# Substitutions in a minibinder against a Pyramidobacter IrrE-like protein

The starting design was a 71-residue minibinder that laid its N-terminal loop and two helices against the strands and neighbouring loops of an IrrE N-terminal-like domain-containing protein from Pyramidobacter.

Target sequence: MSAEEDFVFPPPPRYIEPSILKEAAEWQGLDEFDALAKLEERVSLEVETARVPMSPDMWGFTYTNRELRRCRIHLNSRLPRFWQGFALFHEIHHLLHDSRGCYFWSQTNANMNAYEYQADQFAWAVLMREWGEGDGESEEFGK

Starting sequence: MEDEFEKYENPTLEESVEMIAEIVIHNFENGEYEAAKPHLEILRKQVKPAGDRVEGAEEILKEAEEIVEGN

Here is the predicted structure of the unmutated complex.
Amino acid sequence: MSAEEDFVFPPPPRYIEPSILKEAAEWQGLDEFDALAKLEERVSLEVETARVPMSPDMWGFTYTNRELRRCRIHLNSRLPRFWQGFALFHEIHHLLHDSRGCYFWSQTNANMNAYEYQADQFAWAVLMREWGEGDGESEEFGK
Amino acid sequence: MEDEFEKYENPTLEESVEMIAEIVIHNFENGEYEAAKPHLEILRKQVKPAGDRVEGAEEILKEAEEIVEGN
């Protein structure tokens, strides 16, 4: 029984908003260690990752302990490696925009998908070089 | 309080239910109510994974729900 039988993987978007492309550019090409180091500088938290087996419709979640100033990004260990990276940058975007006391998420109950949409766009933009102002060459994502 | 970051380094499916429940309760007890609610939703999803059953998980979920929502 294959683990990915329960996952639904979206196709790449045809369009990513220019502001998201601009934000994503500085994250492109970073491995996980460098991405976490960059995030820590931005959010003033000690950040780590953990791989956790999760329900197929949960790709990741984040826990922040503000007393300890520590944060753990939990990534679904059942996901293929590319999609674990996707989930990582999805959660990074939430931390960049939600952990600063912004009411962006708490004030828009009518469209919760808009915030998730922006995080997904960011993750796509970071991981797909052709949208992140790459060199324009035909590139294939690894498996 | 114990260092929860070291307690669950590589959690199993069963440990993940316990871990998430502890996160829910911790957020609630520290007055982080806006964080406790989405973690409770995460716990709900983890307790009912397709094809996977975690023994005792529904009881753990019910206890967390009673703490956060008064059910």

Target residues are marked as such; all others belong to the binder. In the N-terminal loop, F5 lay among target Y63, N65, R70, C71 and R72. Helix 1 covered target V52, F61, Y63 and H74, while helix 2 ran from target Y63 to the target loop spanning P53 to M58. All structures and outcomes here were computed, and none was measured.

## H26L+I42F

H26 in helix 1 hydrogen-bonded to target Y63 and N65, and I42 in helix 2 rested against target M58 and F61. The double substitution was far inferior to the start by the score. No reliable pose emerged; lost hydrogen bonds, crowding by the phenyl ring, or both may have been responsible.

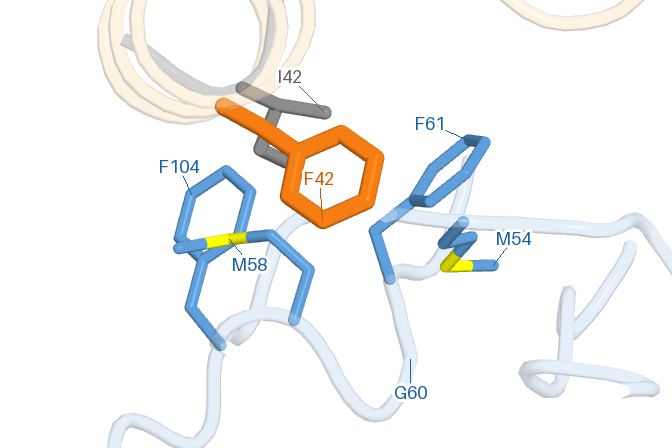
I42F near target M54, M58 and F61, with the old side chain gray, the new one orange and target residues blue. These views use one predicted model apiece and draw its polar contacts as dashes; the text counts only contacts that most of the models share.

## M19G

M19 in helix 1 lay against target V52 and H74. With glycine there, the design scored as far inferior and could not be placed with confidence. Glycine probably both removed a nonpolar contact and loosened the helix.

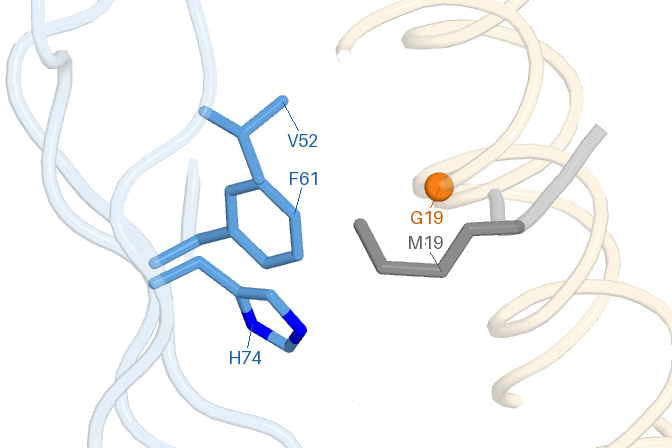
M19G with target V52, F61 and H74.

## P49F

P49 in helix 2 touched only target S55. Phenylalanine proved far superior by the score, and this became the working design. The ring reached target M54, S55, P56 and R78, probably covering loop surface that proline was too small to bury.

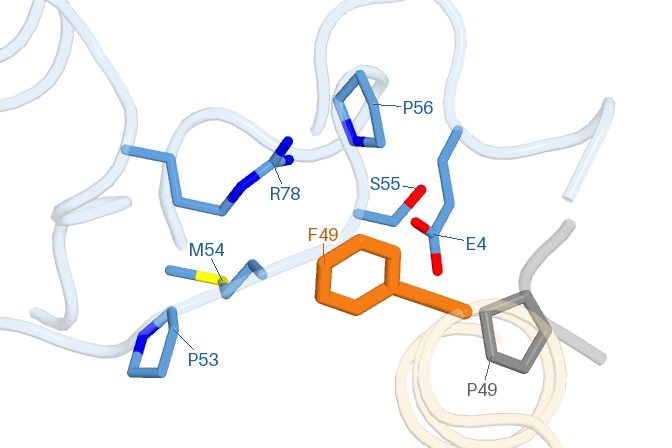
P49F with target M54, S55, P56 and R78.

## E4R+K48R

Neither loop residue E4 nor K48 in helix 2 held a steady target contact in the working design. The score was essentially unchanged, and the pair was not kept. Neither arginine found a lasting partner, consistent with both facing solvent.

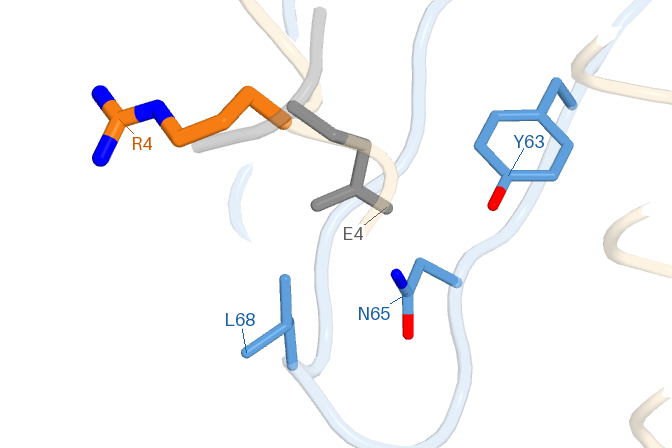
E4R with target Y63, N65 and L68.

## E32R+F49Y

E32, in the loop after helix 1, formed a salt bridge with target R66, while F49 covered target M54, S55, P56 and R78. By the score, this design was inferior. Y49 kept those contacts and added a hydrogen bond to target R78, and R32 paired with target E67 instead. The charge reversal or the cost of burying a hydroxyl may have outweighed the new bonds.

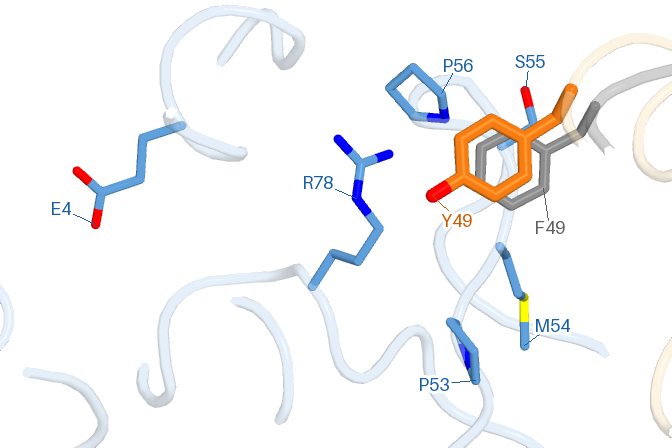
F49Y with target M54, S55, P56 and R78.

## N27W+Q46L

N27 in helix 1 touched target Y63. Q46 in helix 2 hydrogen-bonded to the backbone of target P53 and S55 and lay against target M54 and M58. The result was far inferior by the score, with no dependable pose. Leucine cannot form those hydrogen bonds, a plausible cause, although the bulky tryptophan could also have interfered.

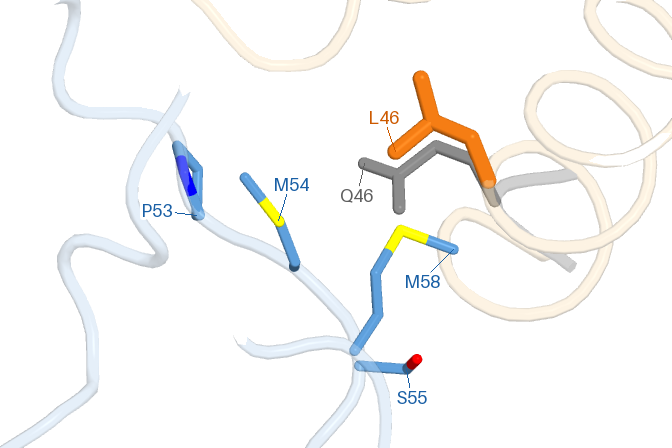
Q46L with target P53, M54, S55 and M58.

## N27P+Q46I

These substitutions again replaced N27, beside target Y63, and Q46, bonded to the target loop backbone. The score rated the design far inferior, and its placement was uncertain. Proline may have distorted helix 1, and isoleucine lacks glutamine's amide; either could explain the loss.

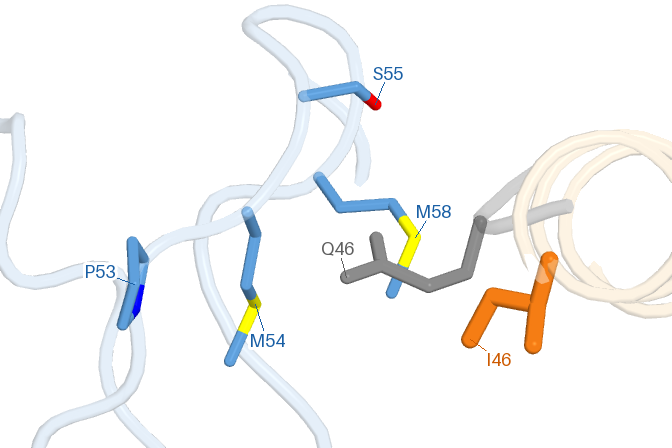
Q46I with target P53, M54, S55 and M58.

## N27Q+F49Q

Glutamine replaced both N27, against target Y63, and F49, against target M54, S55, P56 and R78. This design was far inferior by the score. Q27 still touched target Y63, but Q49 retained only target S55, which suggested that losing the ring was the larger cost.

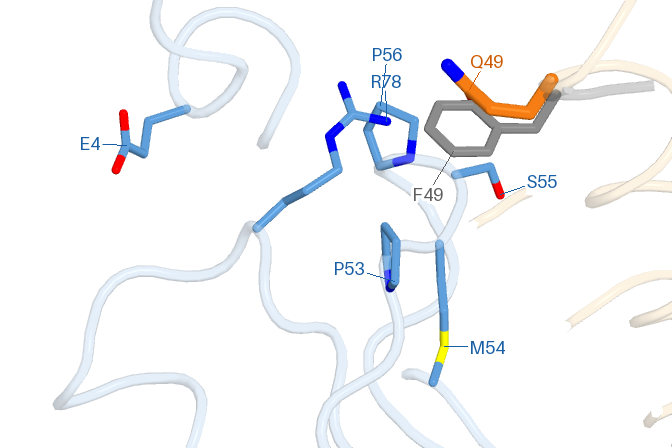
F49Q with target M54, S55, P56 and R78.

## D3E

D3 in the N-terminal loop formed a salt bridge with target R70. Lengthening it left the score about level, and D3 was retained. E3 had no steady contact, but E4 gained a hydrogen bond to target Y63 and F5 reached target N65 and L68, perhaps in compensation.

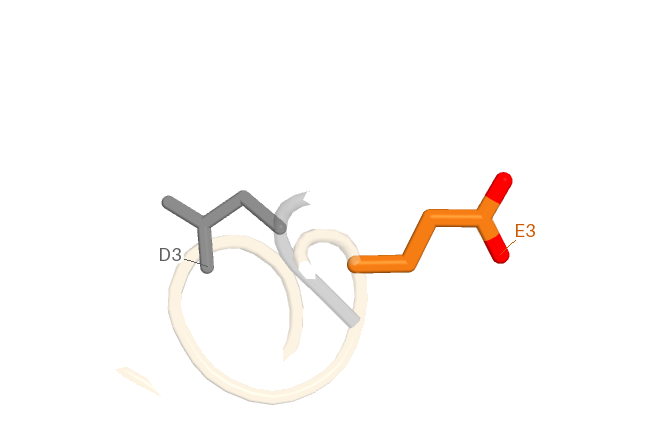
D3E, with the old binder laid onto the new pose and no target residue close enough to draw.

## E2L+T12I

Loop residues E2 and T12 only grazed target L68 and P53, respectively. Replacing both gave a design far inferior by the score. It had no reliable pose, a result that such faint contacts did not explain.

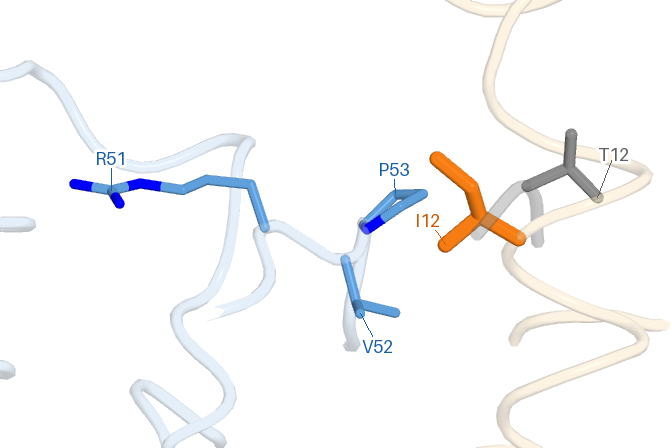
T12I with target R51, V52 and P53.

## T12I

T12, at the edge of target P53, was next replaced alone. The design again scored as far inferior and lacked a confident placement, so this substitution sufficed for the loss. Threonine just before a helix often caps it through its hydroxyl, and T12 may have stabilized helix 1 in this way.

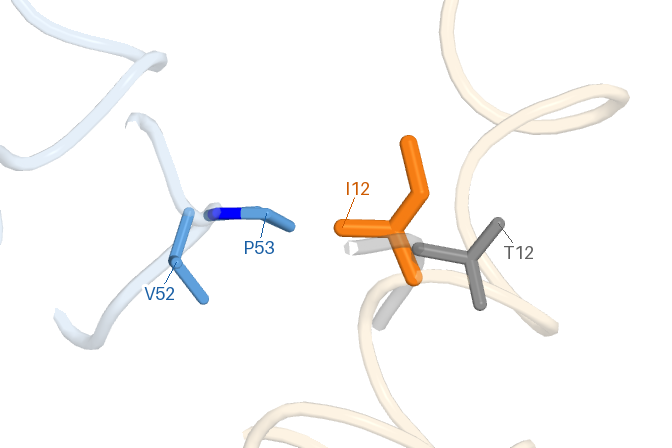
T12I with target V52 and P53.

## E2L+E32D

E2 brushed target L68, and E32 paired with target R66. The design was comparable by the score and was not carried forward. L2 made no steady contact, while D32 bridged to both target R66 and R100. A shorter acid apparently suited this basic patch, although the extra bridge brought no evident gain.

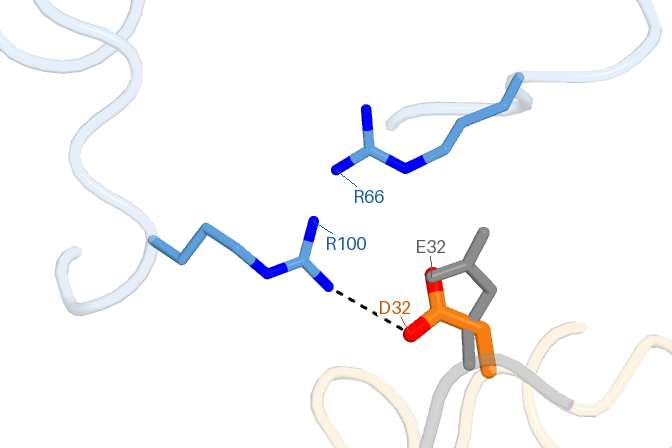
E32D with target R66 and R100.

## Y8E+E32K

Loop residue Y8 made a backbone hydrogen bond to target R72, and E32 had its salt bridge to target R66. The pair was inferior by the score. E8 lost the hydrogen bond, K32 merely skimmed target R66, and D3 parted from target R70, although N10 gained contacts with target R51. A shifted N-terminal loop or repulsion between like charges could account for the decline.

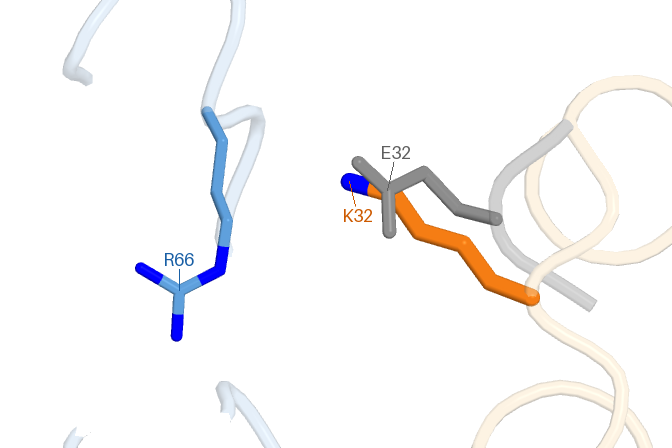
E32K with target R66.

## Q46I+E58I

Q46 bonded to the backbone of target P53 and S55, whereas E58 in helix 3 had no steady target contact. By the score, the design was far inferior, and no trustworthy pose was found. Every design lacking Q46 had fared this way, pointing to its amide as important, though it was never replaced alone.

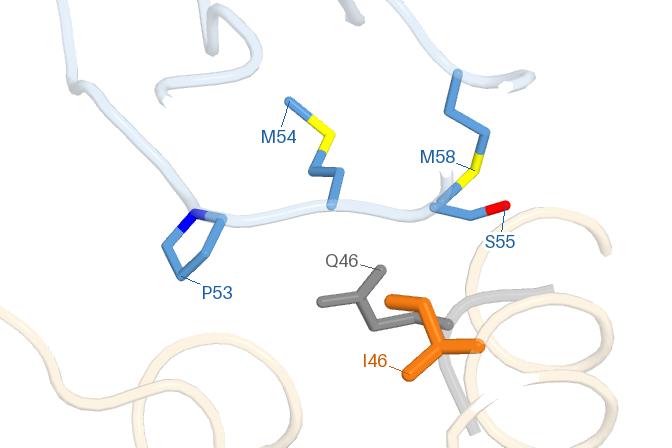
Q46I, with the variant laid onto the earlier design's pose beside target P53, M54, S55 and M58.

## E9Q

Loop residue E9 lightly touched target A50, R51 and R72. The neutral amide made little difference to the score and was not adopted. Q9 grazed only target A50, and E4 gained contacts with target Y63 and R72. The charge at position 9 seemed dispensable.

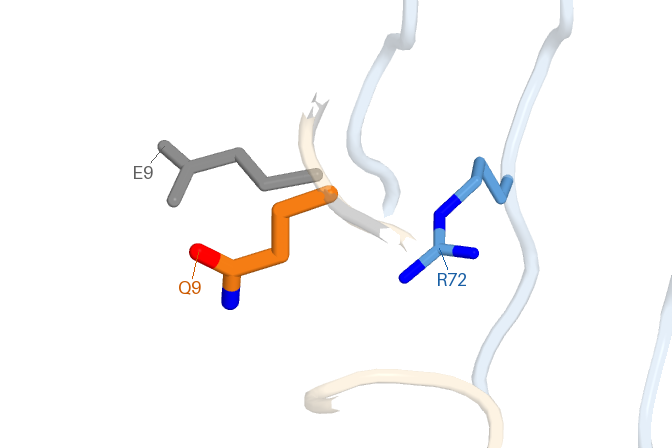
E9Q with target R72.

## E9P+P38H

E9 had only those light contacts, and P38 in helix 2 had no steady one. The combination was superior by the score and joined P49F in the working design. P9 brushed target R72 and H38 found no lasting partner, but E4 now lay against target Y63 and F5 against target N65 and L68. The benefit may have been indirect, through a stiffer loop or a more regular helix 2.

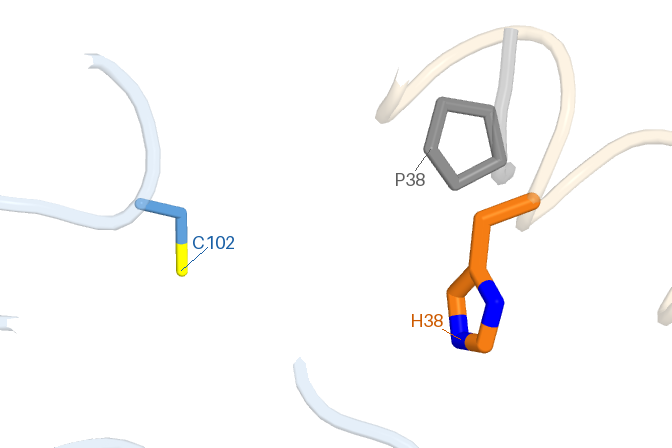
P38H with target C102.

## N10Y

N10, in the N-terminal loop, held no steady target contact. Tyrosine scored on a par with the working design and was not kept. It also failed to engage the target, probably leaving the added ring exposed.

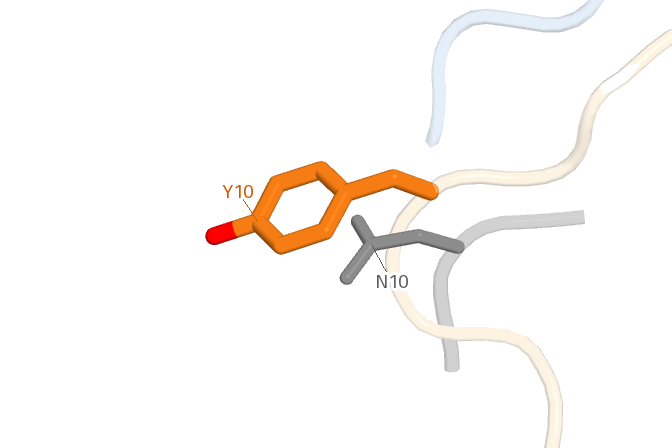
N10Y, with no target residue close enough to draw.

## D3N

D3 now touched target L68 as well as pairing with target R70. With asparagine the score hardly moved, and the working design stood. N3 kept the contact with target L68 but lost the salt bridge, suggesting that this bridge contributed little.

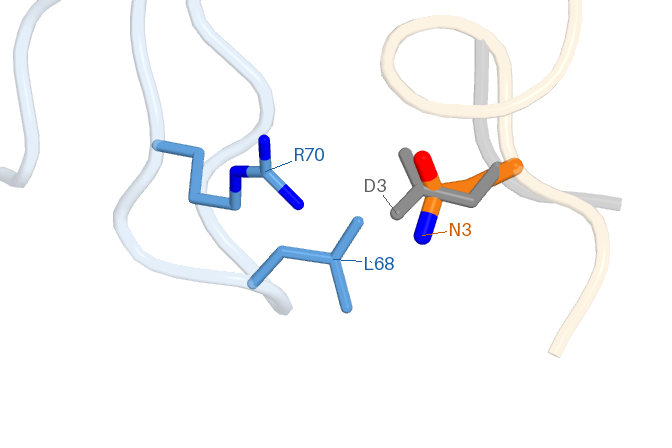
D3N with target L68 and R70.

## D3E+E4I

D3 contacted target L68 and R70, and E4 rested on target Y63. This design was superior by the score and became the working design. E3 hydrogen-bonded to target Y63 and N65 and lay against target Y63 and L68. I4 stayed on target Y63, and M19 gained contact with target F61. Nonpolar isoleucine may have suited the tyrosine ring and helped position E3. D3E alone had been neutral, but in an earlier working design, so neither substitution could be credited separately.

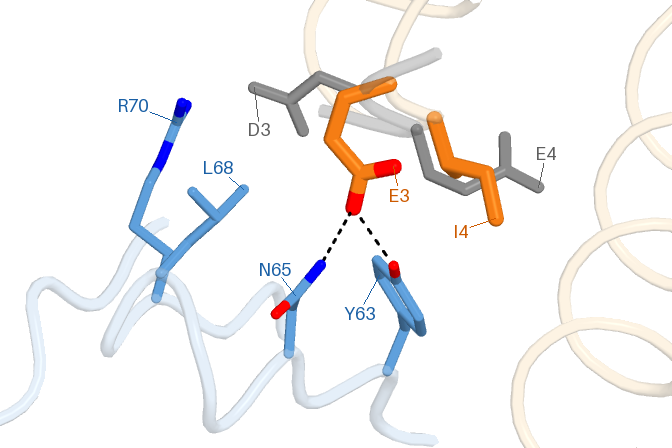
D3E+E4I with target Y63, N65, L68 and R70.

## D3E+E4I+E9P+P38H+P49F

The best design overall carried these five substitutions. It was far superior to the start by the score, and its interface was predicted with confidence.

Final sequence: MEEIFEKYPNPTLEESVEMIAEIVIHNFENGEYEAAKHHLEILRKQVKFAGDRVEGAEEILKEAEEIVEGN

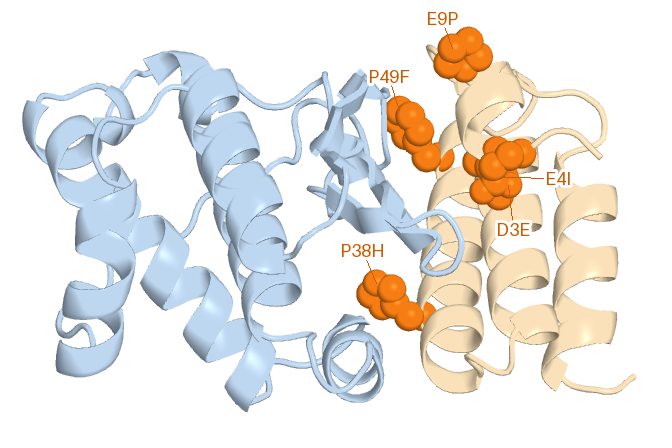
The whole final complex, with the target pale blue, the binder pale orange and side chains that differ from the start as orange spheres.

## What the target wants from a binder

At the target loop from P53 to M58, the predictions favored phenylalanine at binder position 49 to cover the surface and glutamine at 46 to hydrogen-bond to the backbone. Over the target strands, the best design kept nonpolar F5, M19, I20, I23 and I42 around target F61 and Y63, with H26 against target Y63 and H39 bonded to the backbone of target T62. Of these strand contacts, only M19 was tested alone. Glutamate at 3 with isoleucine at 4 was favored as a pair, as was proline at 9 with histidine at 38. Threonine was preferred to isoleucine at 12, and an acid probably suited position 32, near target R66.

The predictions argued against glycine at 19 and proline at 49. Less certainly, because they came only in pairs, they disfavored aliphatic residues at 46, glutamine or tyrosine at 49, positive charge at 32, and H26L+I42F. Extra salt bridges or hydrogen bonds did not reliably improve predicted binding, and light contact with the target did not mean that a residue could safely be replaced.